Designing a minibinder against a phenylacetic acid degradation protein

The target was a phenylacetic acid degradation protein, or possibly one domain of it.

Target sequence: MKKIKQFFATEDLFARHAGIELLEVKPGWAKASMKIEPFHYNGAKTVHGGAIFTLADFTFAVASNSHGTLAMGINTSVSFVKAATKGTLYAEAGEQALNPKLASYLVQITDDNNDVVAIFQGMVYRKNQPLIPADYDALEQV

Starting binder: SEKATYEELVAMSLDEQHEYFYRQHRAAMIARAGSVSPEQLAILLQLMKGITREQMDEILKDYQ

Predicted complex (target, then binder):
């Protein structure tokens, strides 16, 4: 699990640019946070739906790939429940079902008051190959 | 479990493949959680029906 956490912390440059922090990973489960900053805002001065989606999608990718098998997102659905303006957003992704070729995940986005901000469901297709190539550690020094 | 073989799956129409995988996932969700909200099931069905012919072919390619 530490290697998977390190992989996502270093290789998802878009999530890192968005200020997303991976907090914890377990088999089929992940938790992440995003501290709200002005660059997250839309024109109405609430957190951009795209930023919320990015947090949810990152956490979904971690959870779905947490088994060590490469999993690719194919379909997602997001519902924005409550506007957010300040503090920190938390994403928690849980595995709904795991089959050999398909898996599905539910991600809840919450604020500092534990209020639901968004609900995300996603489906991945699972490939017959490892997430992390065998030579990954050797390539890290370049 | 009552899994279809690769030959059985490729013989299905896209709609039949959608229903096969929906049933598999629905059963697995219920087994994990005991019960599943109608809203979660509606979204699952939406996601399953959104799988295109091209995507399904890719999924089935590795099924063997």
């Amino acid at each position: 699990m530490k290697k998977i956490k390190q992989f996502f912390a270093t290789e998802d440059l878009f999530a890192r640019h968005a200020g997303i922090e991976l907090l914890e990973v377990k088999p089929g489960w992940a938790k992440a946070s995003m501290k709200i900053e002005p660059f997250h805002y839309n024109g109405a001065k609430t957190v951009h739906g795209g930023a919320i989606f990015t947090l949810a999608d990152f956490t979904f990718a971690v959870a779905s790939n947490s088994h060590g098998t490469l999993a690719m997102g194919i379909n997602t659905s997001v519902s924005f429940v409550k506007a957010a303006t300040k503090g920190t957003l938390y994403a928690e992704a849980g595995e709904q079902a795991l089959n050999p070729k398909l898996a599905s995940y539910l991600v809840q986005i919450t604020d500092d008051n534990n209020d639901v901000v968004a609900i995300f469901q996603g489906m991945v297709y699972r490939k017959n190959q490892p997430l992390i190539p065998a030579d990954y550690d050797a390539l890290e020094q370049v | 479990s009552e899994k279809a073989t690769y030959e059985e799956l490729v013989a299905m129409s896209l709609d039949e493949q959608h229903e096969y995988f929906y049933r598999q996932h629905r059963a697995a969700m219920i087994a994990r959680a005991g019960s599943v909200s109608p809203e979660q099931l509606a979204i699952l069905l939406q996601l399953m029906k959104g799988i295109t012919r091209e995507q399904m072919d890719e999924i089935l390619k590795d099924y063997q």

The site was a face of β-strands, including I74–S77, E95–L98 and Q121–R126, bordered by loops carrying K101 and K127. The helical binder had 64 residues, so every higher number below belongs to the target. All structures and effects on binding came from prediction, with no laboratory test. Each round mutated the template, meaning the best design so far, and was judged against it.

Round 1. Given Q40V/D62W, predicted binding dropped sharply. Binder loop residue D62 had rested against target K101 and formed a backbone hydrogen bond with N128, while Q40, in helix 3, only grazed the site. The variant could not be placed reliably and was discarded. A bulky tryptophan may have suited this lysine-rich edge less than an acid did.

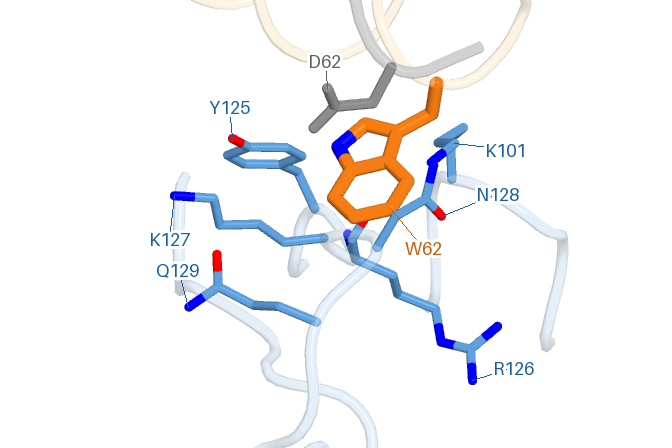
D62W overlaid on the template's pose near target K101 and N128, with the old side chain gray, the new one orange and target residues blue. Throughout, dashed lines are the polar contacts of just the one model drawn; a bond that most other predictions lack is treated as absent in the text.

Round 2. Q46N/I59K greatly weakened predicted affinity. Binder I59, in helix 4, had lain against target L102 and Y125, whereas Q46 merely brushed S77. No dependable complex emerged, and the template stayed. Putting a charge against hydrophobic side chains was the likelier problem.

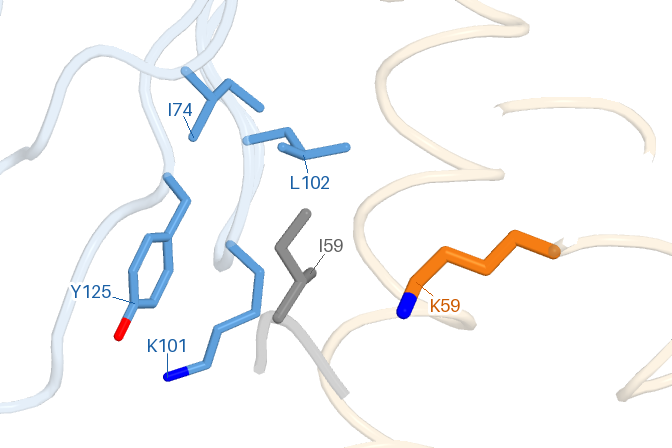
I59K overlaid on the template's pose near target L102 and Y125.

Round 3. With Q24E/L44Y, computed affinity improved over the template. Both binder positions had been marginal. Now E24, in helix 2, leaned on target N99, while Y44, in helix 3, reached S104 and Q121 and hydrogen-bonded to the Y105 backbone. Either could have helped, and both were carried forward.

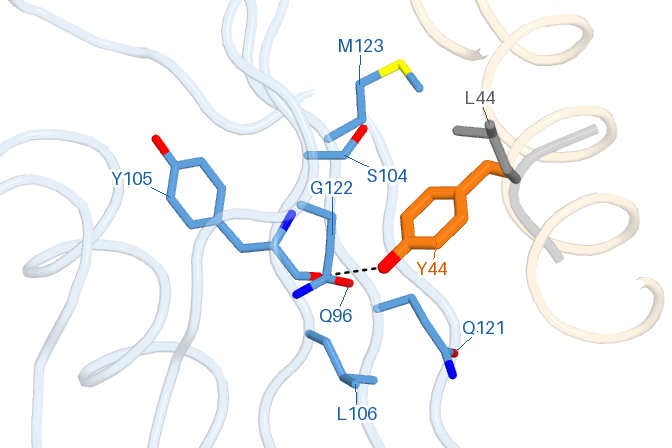
L44Y among target S104, Y105 and Q121.

Round 4. L47H/M48I seemed, in the model, to diminish affinity severely. In helix 3, binder L47 had covered target N75, T76, Q121 and G122, and M48 had met L102 and M123. Changing these central neighbours together left no trustworthy pose from which to assign blame, and the pair was rejected.

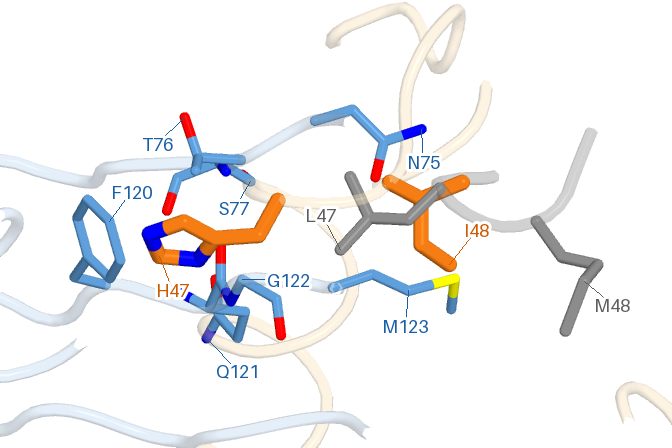
L47H/M48I overlaid on the template's pose near target N75, T76 and M123.

Round 5. I51Y/Y63K was expected to weaken binding greatly. In the binder's loops, I51 had nestled against target I74 and L102, and Y63 against K101. The variant found no convincing placement and was dropped. Tyrosine may have crowded the hydrophobic patch, or the new lysine may have repelled K101.

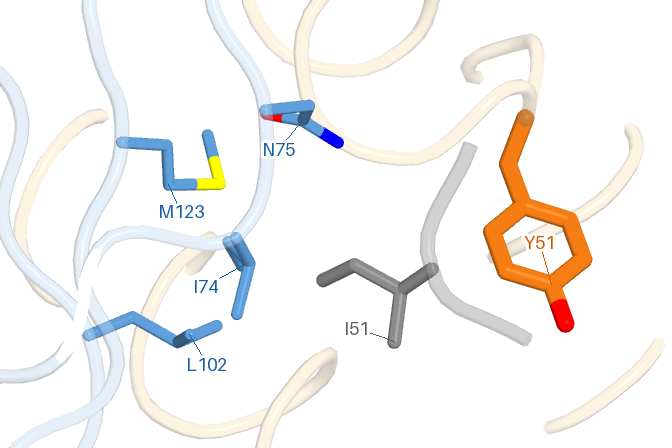
I51Y overlaid on the template's pose near target I74 and L102.

Round 6. Modelled binding fell with R32K/I51F. Binder K32, in helix 2, kept the salt bridge to target E95 but lost contact with Q96, and F51 touched I74 and L102 as isoleucine had. Elsewhere, contacts formed with M123 while others to N99 and K101 vanished. This exchange did not clearly explain the decline. The template stood.

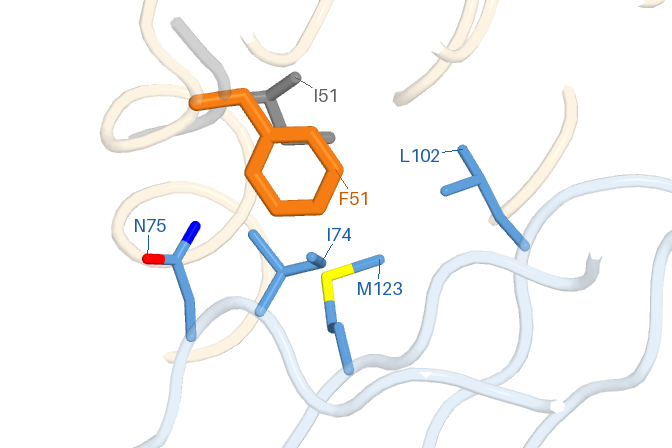
I51F beside target I74 and L102.

Round 7. R32K/L47H improved predicted affinity. This time binder K32 preserved arginine's contacts with target E95 and Q96. H47 kept leucine's contacts, including the backbone hydrogen bond to N75, reached M123 and added a hydrogen bond to S77. An imidazole can both cover a surface and pair with a hydroxyl, which plausibly suited this polar strand. Both mutations were adopted, so neither was harmful in every setting.

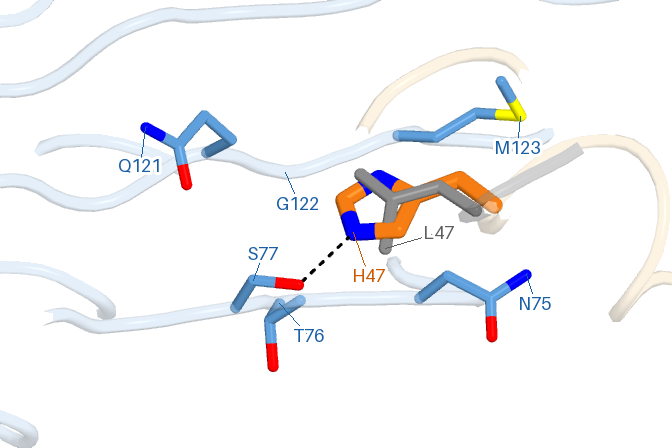
L47H against target N75, T76, S77 and M123.

Round 8. Under Y44L/H47L, computed affinity fell far below the template's. Restoring the binder's leucines removed position 47's hydrogen bond to target S77 and position 44's packing against Q96 and S104. Binder Q40 also lost a hydrogen bond to Q121. Y44 and H47 were retained, although their separate contributions remained unresolved.

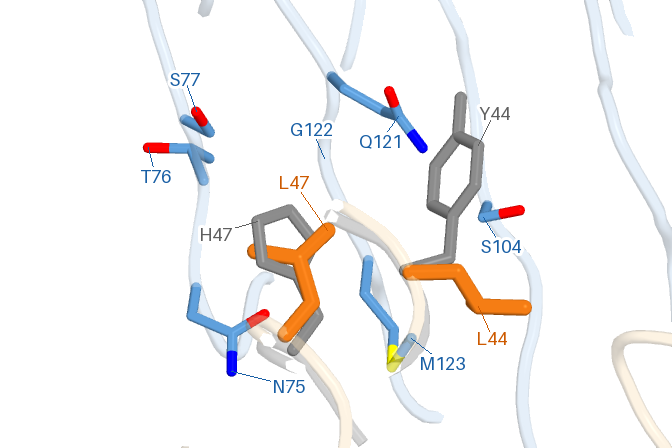
H47L and Y44L near target S77, S104 and Q121.

Round 9. H25N/H47N appeared to cut modelled affinity drastically. Binder H25, in helix 2, had lain across target A97 and L102–S104, hydrogen-bonding to N99 and S104, while H47 bonded to S77. No reliable pose survived, and the histidines stayed. Asparagine also forms hydrogen bonds, but perhaps lacked the ring's reach and surface.

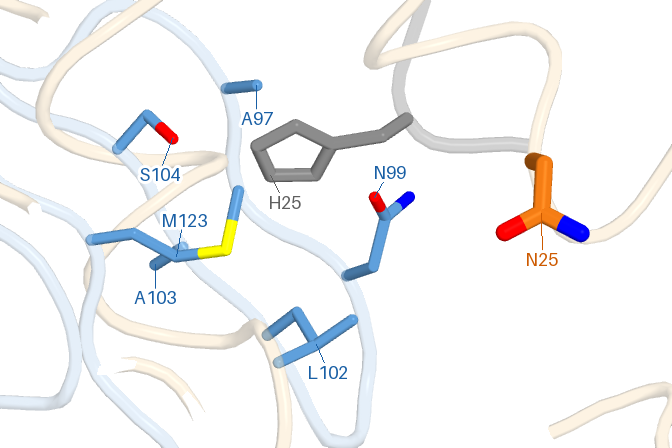
H25N overlaid on the template's pose near target A97, N99 and S104.

Round 10. L41D/Y44A/M48I/Q64E was expected to improve binding. Binder A44 gave up tyrosine's packing, and I48 kept methionine's contacts with target L102 and M123. D41 made no lasting contact, and the terminal E64 only skimmed N128. Meanwhile, binder Q40 gained hydrogen bonds to Q96 and Q121, and H25 traded N99, L102 and A103 for M123. The small alanine may have let helix 3 settle differently, though no mutation was isolated. All four entered the template, which now held the pair rejected in round 4.

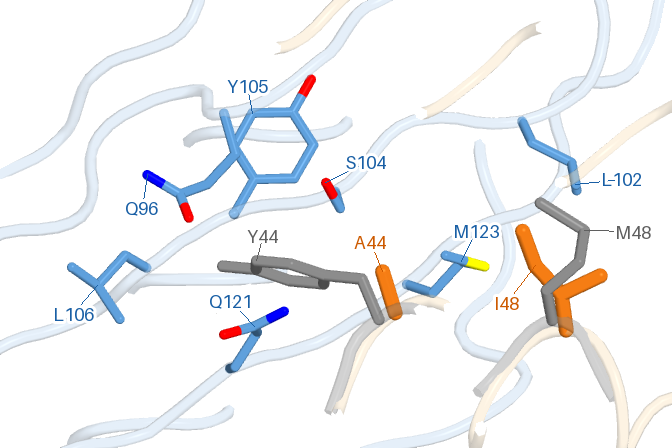
Y44A/M48I near target L102, Q121 and M123.

Round 11. Predicted binding dropped steeply given H25Y/I43N/I51Y/I59F. Each original binder residue had touched the target: H25 at A97, S104 and M123, I43 at Q121, I51 at I74, and I59 at K101 and Y125. The variant had no credible pose and was set aside. Larger aromatics may have overfilled the interface, but the cause could not be singled out.

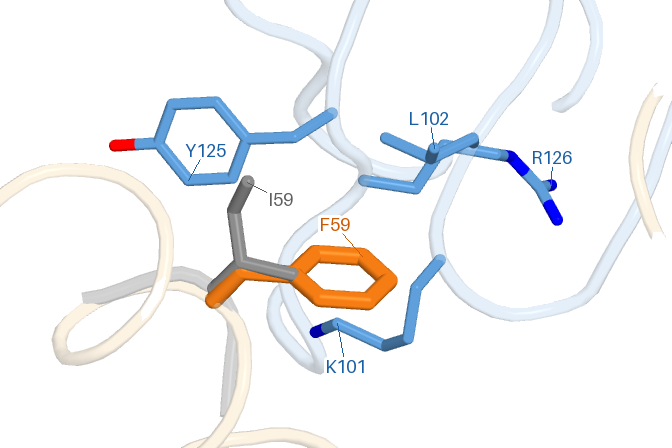
I59F overlaid on the template's pose near target K101 and Y125.

Round 12. A44M/E58R substantially weakened computed affinity. Binder E58, in helix 4, had rested on target Y125 and formed a salt bridge with K127, whereas R58 held no stable contact, as might follow from like charges meeting. M44 only grazed M123, and binder Q40 lost its hydrogen bonds to Q96 and Q121. Neither mutation was kept.

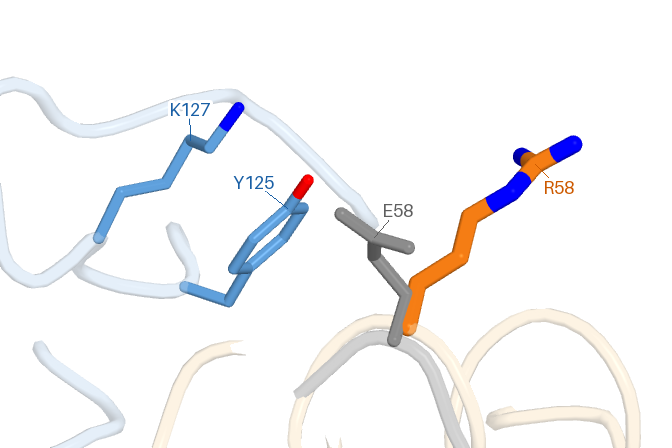
E58R beside target Y125 and K127.

Round 13. With E24Q/A28Y/K32H/D62S, predicted affinity was much diminished versus the template. Binder E24 had met target N99 and A28 had sat against A97, while K32 and D62 had formed salt bridges with E95 and K101. The placement became uncertain, and the template remained. Losing those charge pairs, or crowding A97, could have been responsible.

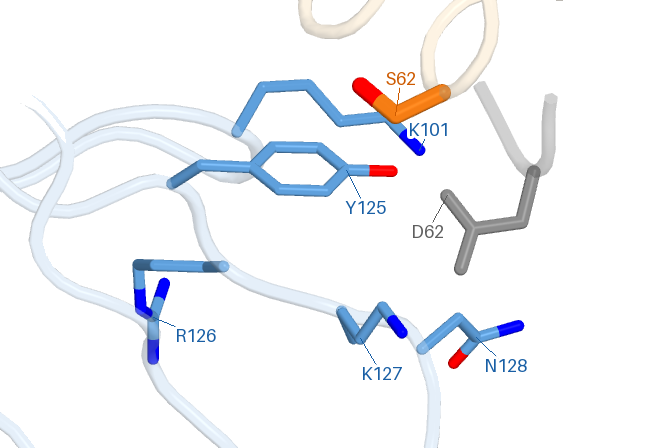
D62S near target K101 and N128.

Round 14. K3I/F21I seemed to reduce modelled affinity heavily. Binder K3, near the N-terminus, had hardly touched target P100, but F21, in helix 2, had pressed against L102. The variant yielded no secure pose and was discarded. Isoleucine may have been too short to replace the ring, or may have disturbed the binder's own core.

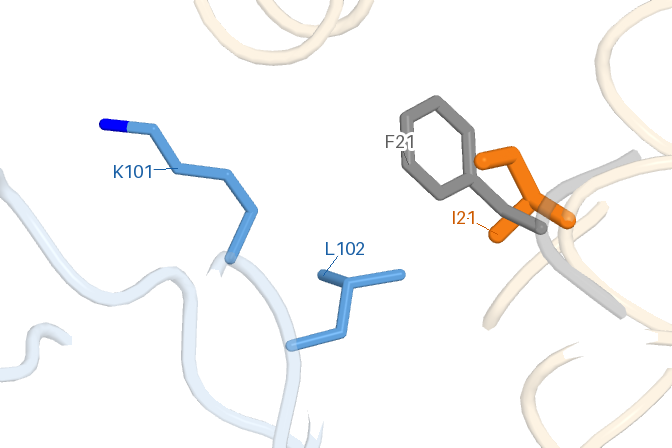
F21I near target K101 and L102.

Round 15. A44R/I48T was expected to weaken binding severely. Binder A44 had sat near target Q121 and M123, and I48 against L102 and M123. No believable complex formed, so the template stayed. A long, charged arginine may have lacked room, and threonine would have offered less hydrophobic surface.

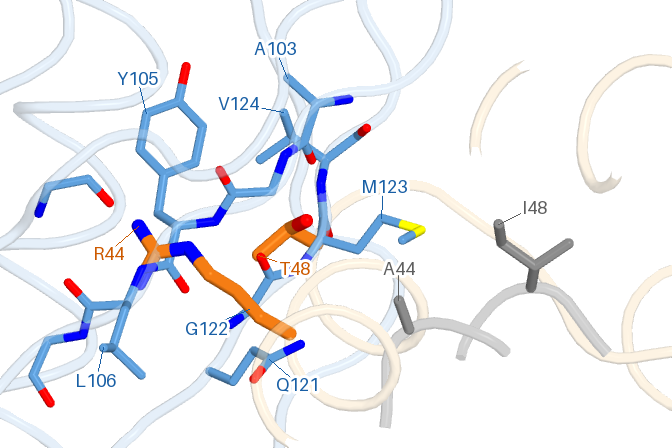
A44R/I48T overlaid on the template's pose near target S104, Q121 and M123.

Round 16. Given H47Y/Q55G/E58Q/Y63N, computed binding dropped a long way. Binder Y47 hydrogen-bonded to target S77 and Q121 but lost the backbone bond to N75. Q58 lost the K127 salt bridge, and D62 its bridge to K101. N63 still touched K101, while G55 lost a faint contact with I74 and may have loosened helix 4. The new bonds apparently did not compensate, and the variant was rejected.

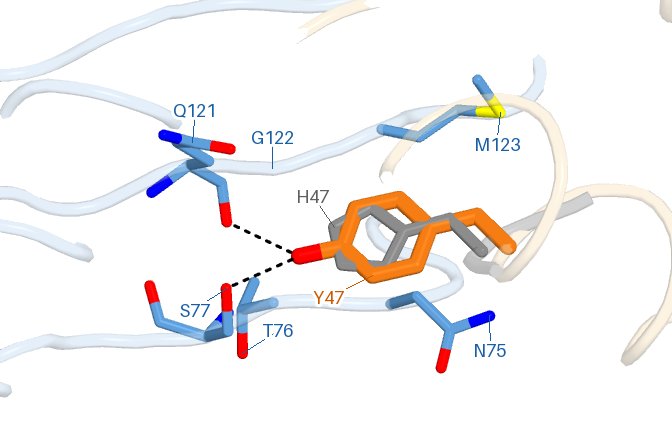
H47Y among target N75, S77 and Q121.

Round 17. E24R/Q40E left predicted affinity about as it was. Binder R24 kept the backbone hydrogen bond to target N99, and E40 kept the bonds to Q96 and Q121, although both lost some packing. Backbone bonds depend little on side-chain identity, which may explain the tolerance. The template was unchanged.

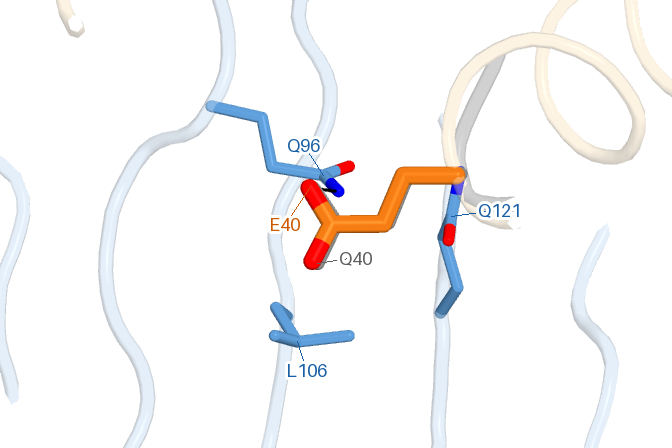
Q40E beside target Q96 and Q121.

The best design was the one from round 10, carrying Q24E/R32K/L41D/L44A/L47H/M48I/Q64E relative to the start. Its predicted binding was far better than the starting binder's, and its interface was modelled with confidence.

Final binder: SEKATYEELVAMSLDEQHEYFYREHRAAMIAKAGSVSPEQDAIALQHIKGITREQMDEILKDYE

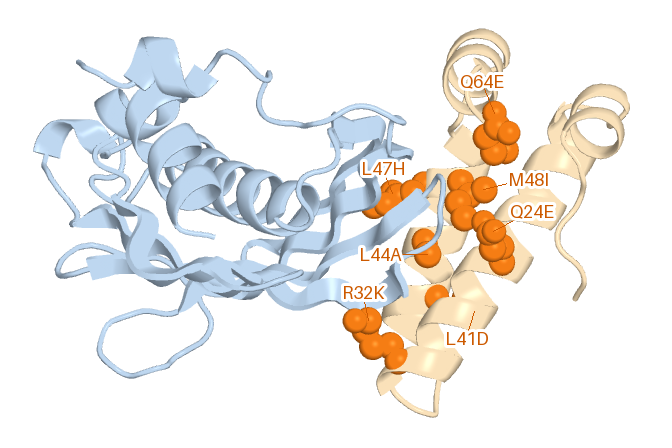
The whole final complex, with the target pale blue, the binder pale orange and side chains that differ from the start as orange spheres.

Because mutations always came in groups, the preferences at single positions remained inferences. Across the strands, the predictions favored binder histidines at 25 and 47, combining packing with hydrogen bonds to target S104 and S77. They favored hydrophobic F21, I48 and I51 against the patch formed by target L102, M123 and I74, with I43 against Q121 and I59 against Y125. At the edges, they favored complementary charges: a basic residue at 32 for target E95, and acids at 58 and 62 for K127 and K101.

Binder position 40 accepted glutamine or glutamate beside target Q96 and Q121, and position 24 tolerated either charge. The best design had alanine at 28 and 44, although tyrosine at 44 had served in earlier templates. The predictions argued against aromatics at 51, polar or charged replacements at 48 and 59, methionine or arginine in place of A44, and removing the acids that faced the target's lysines.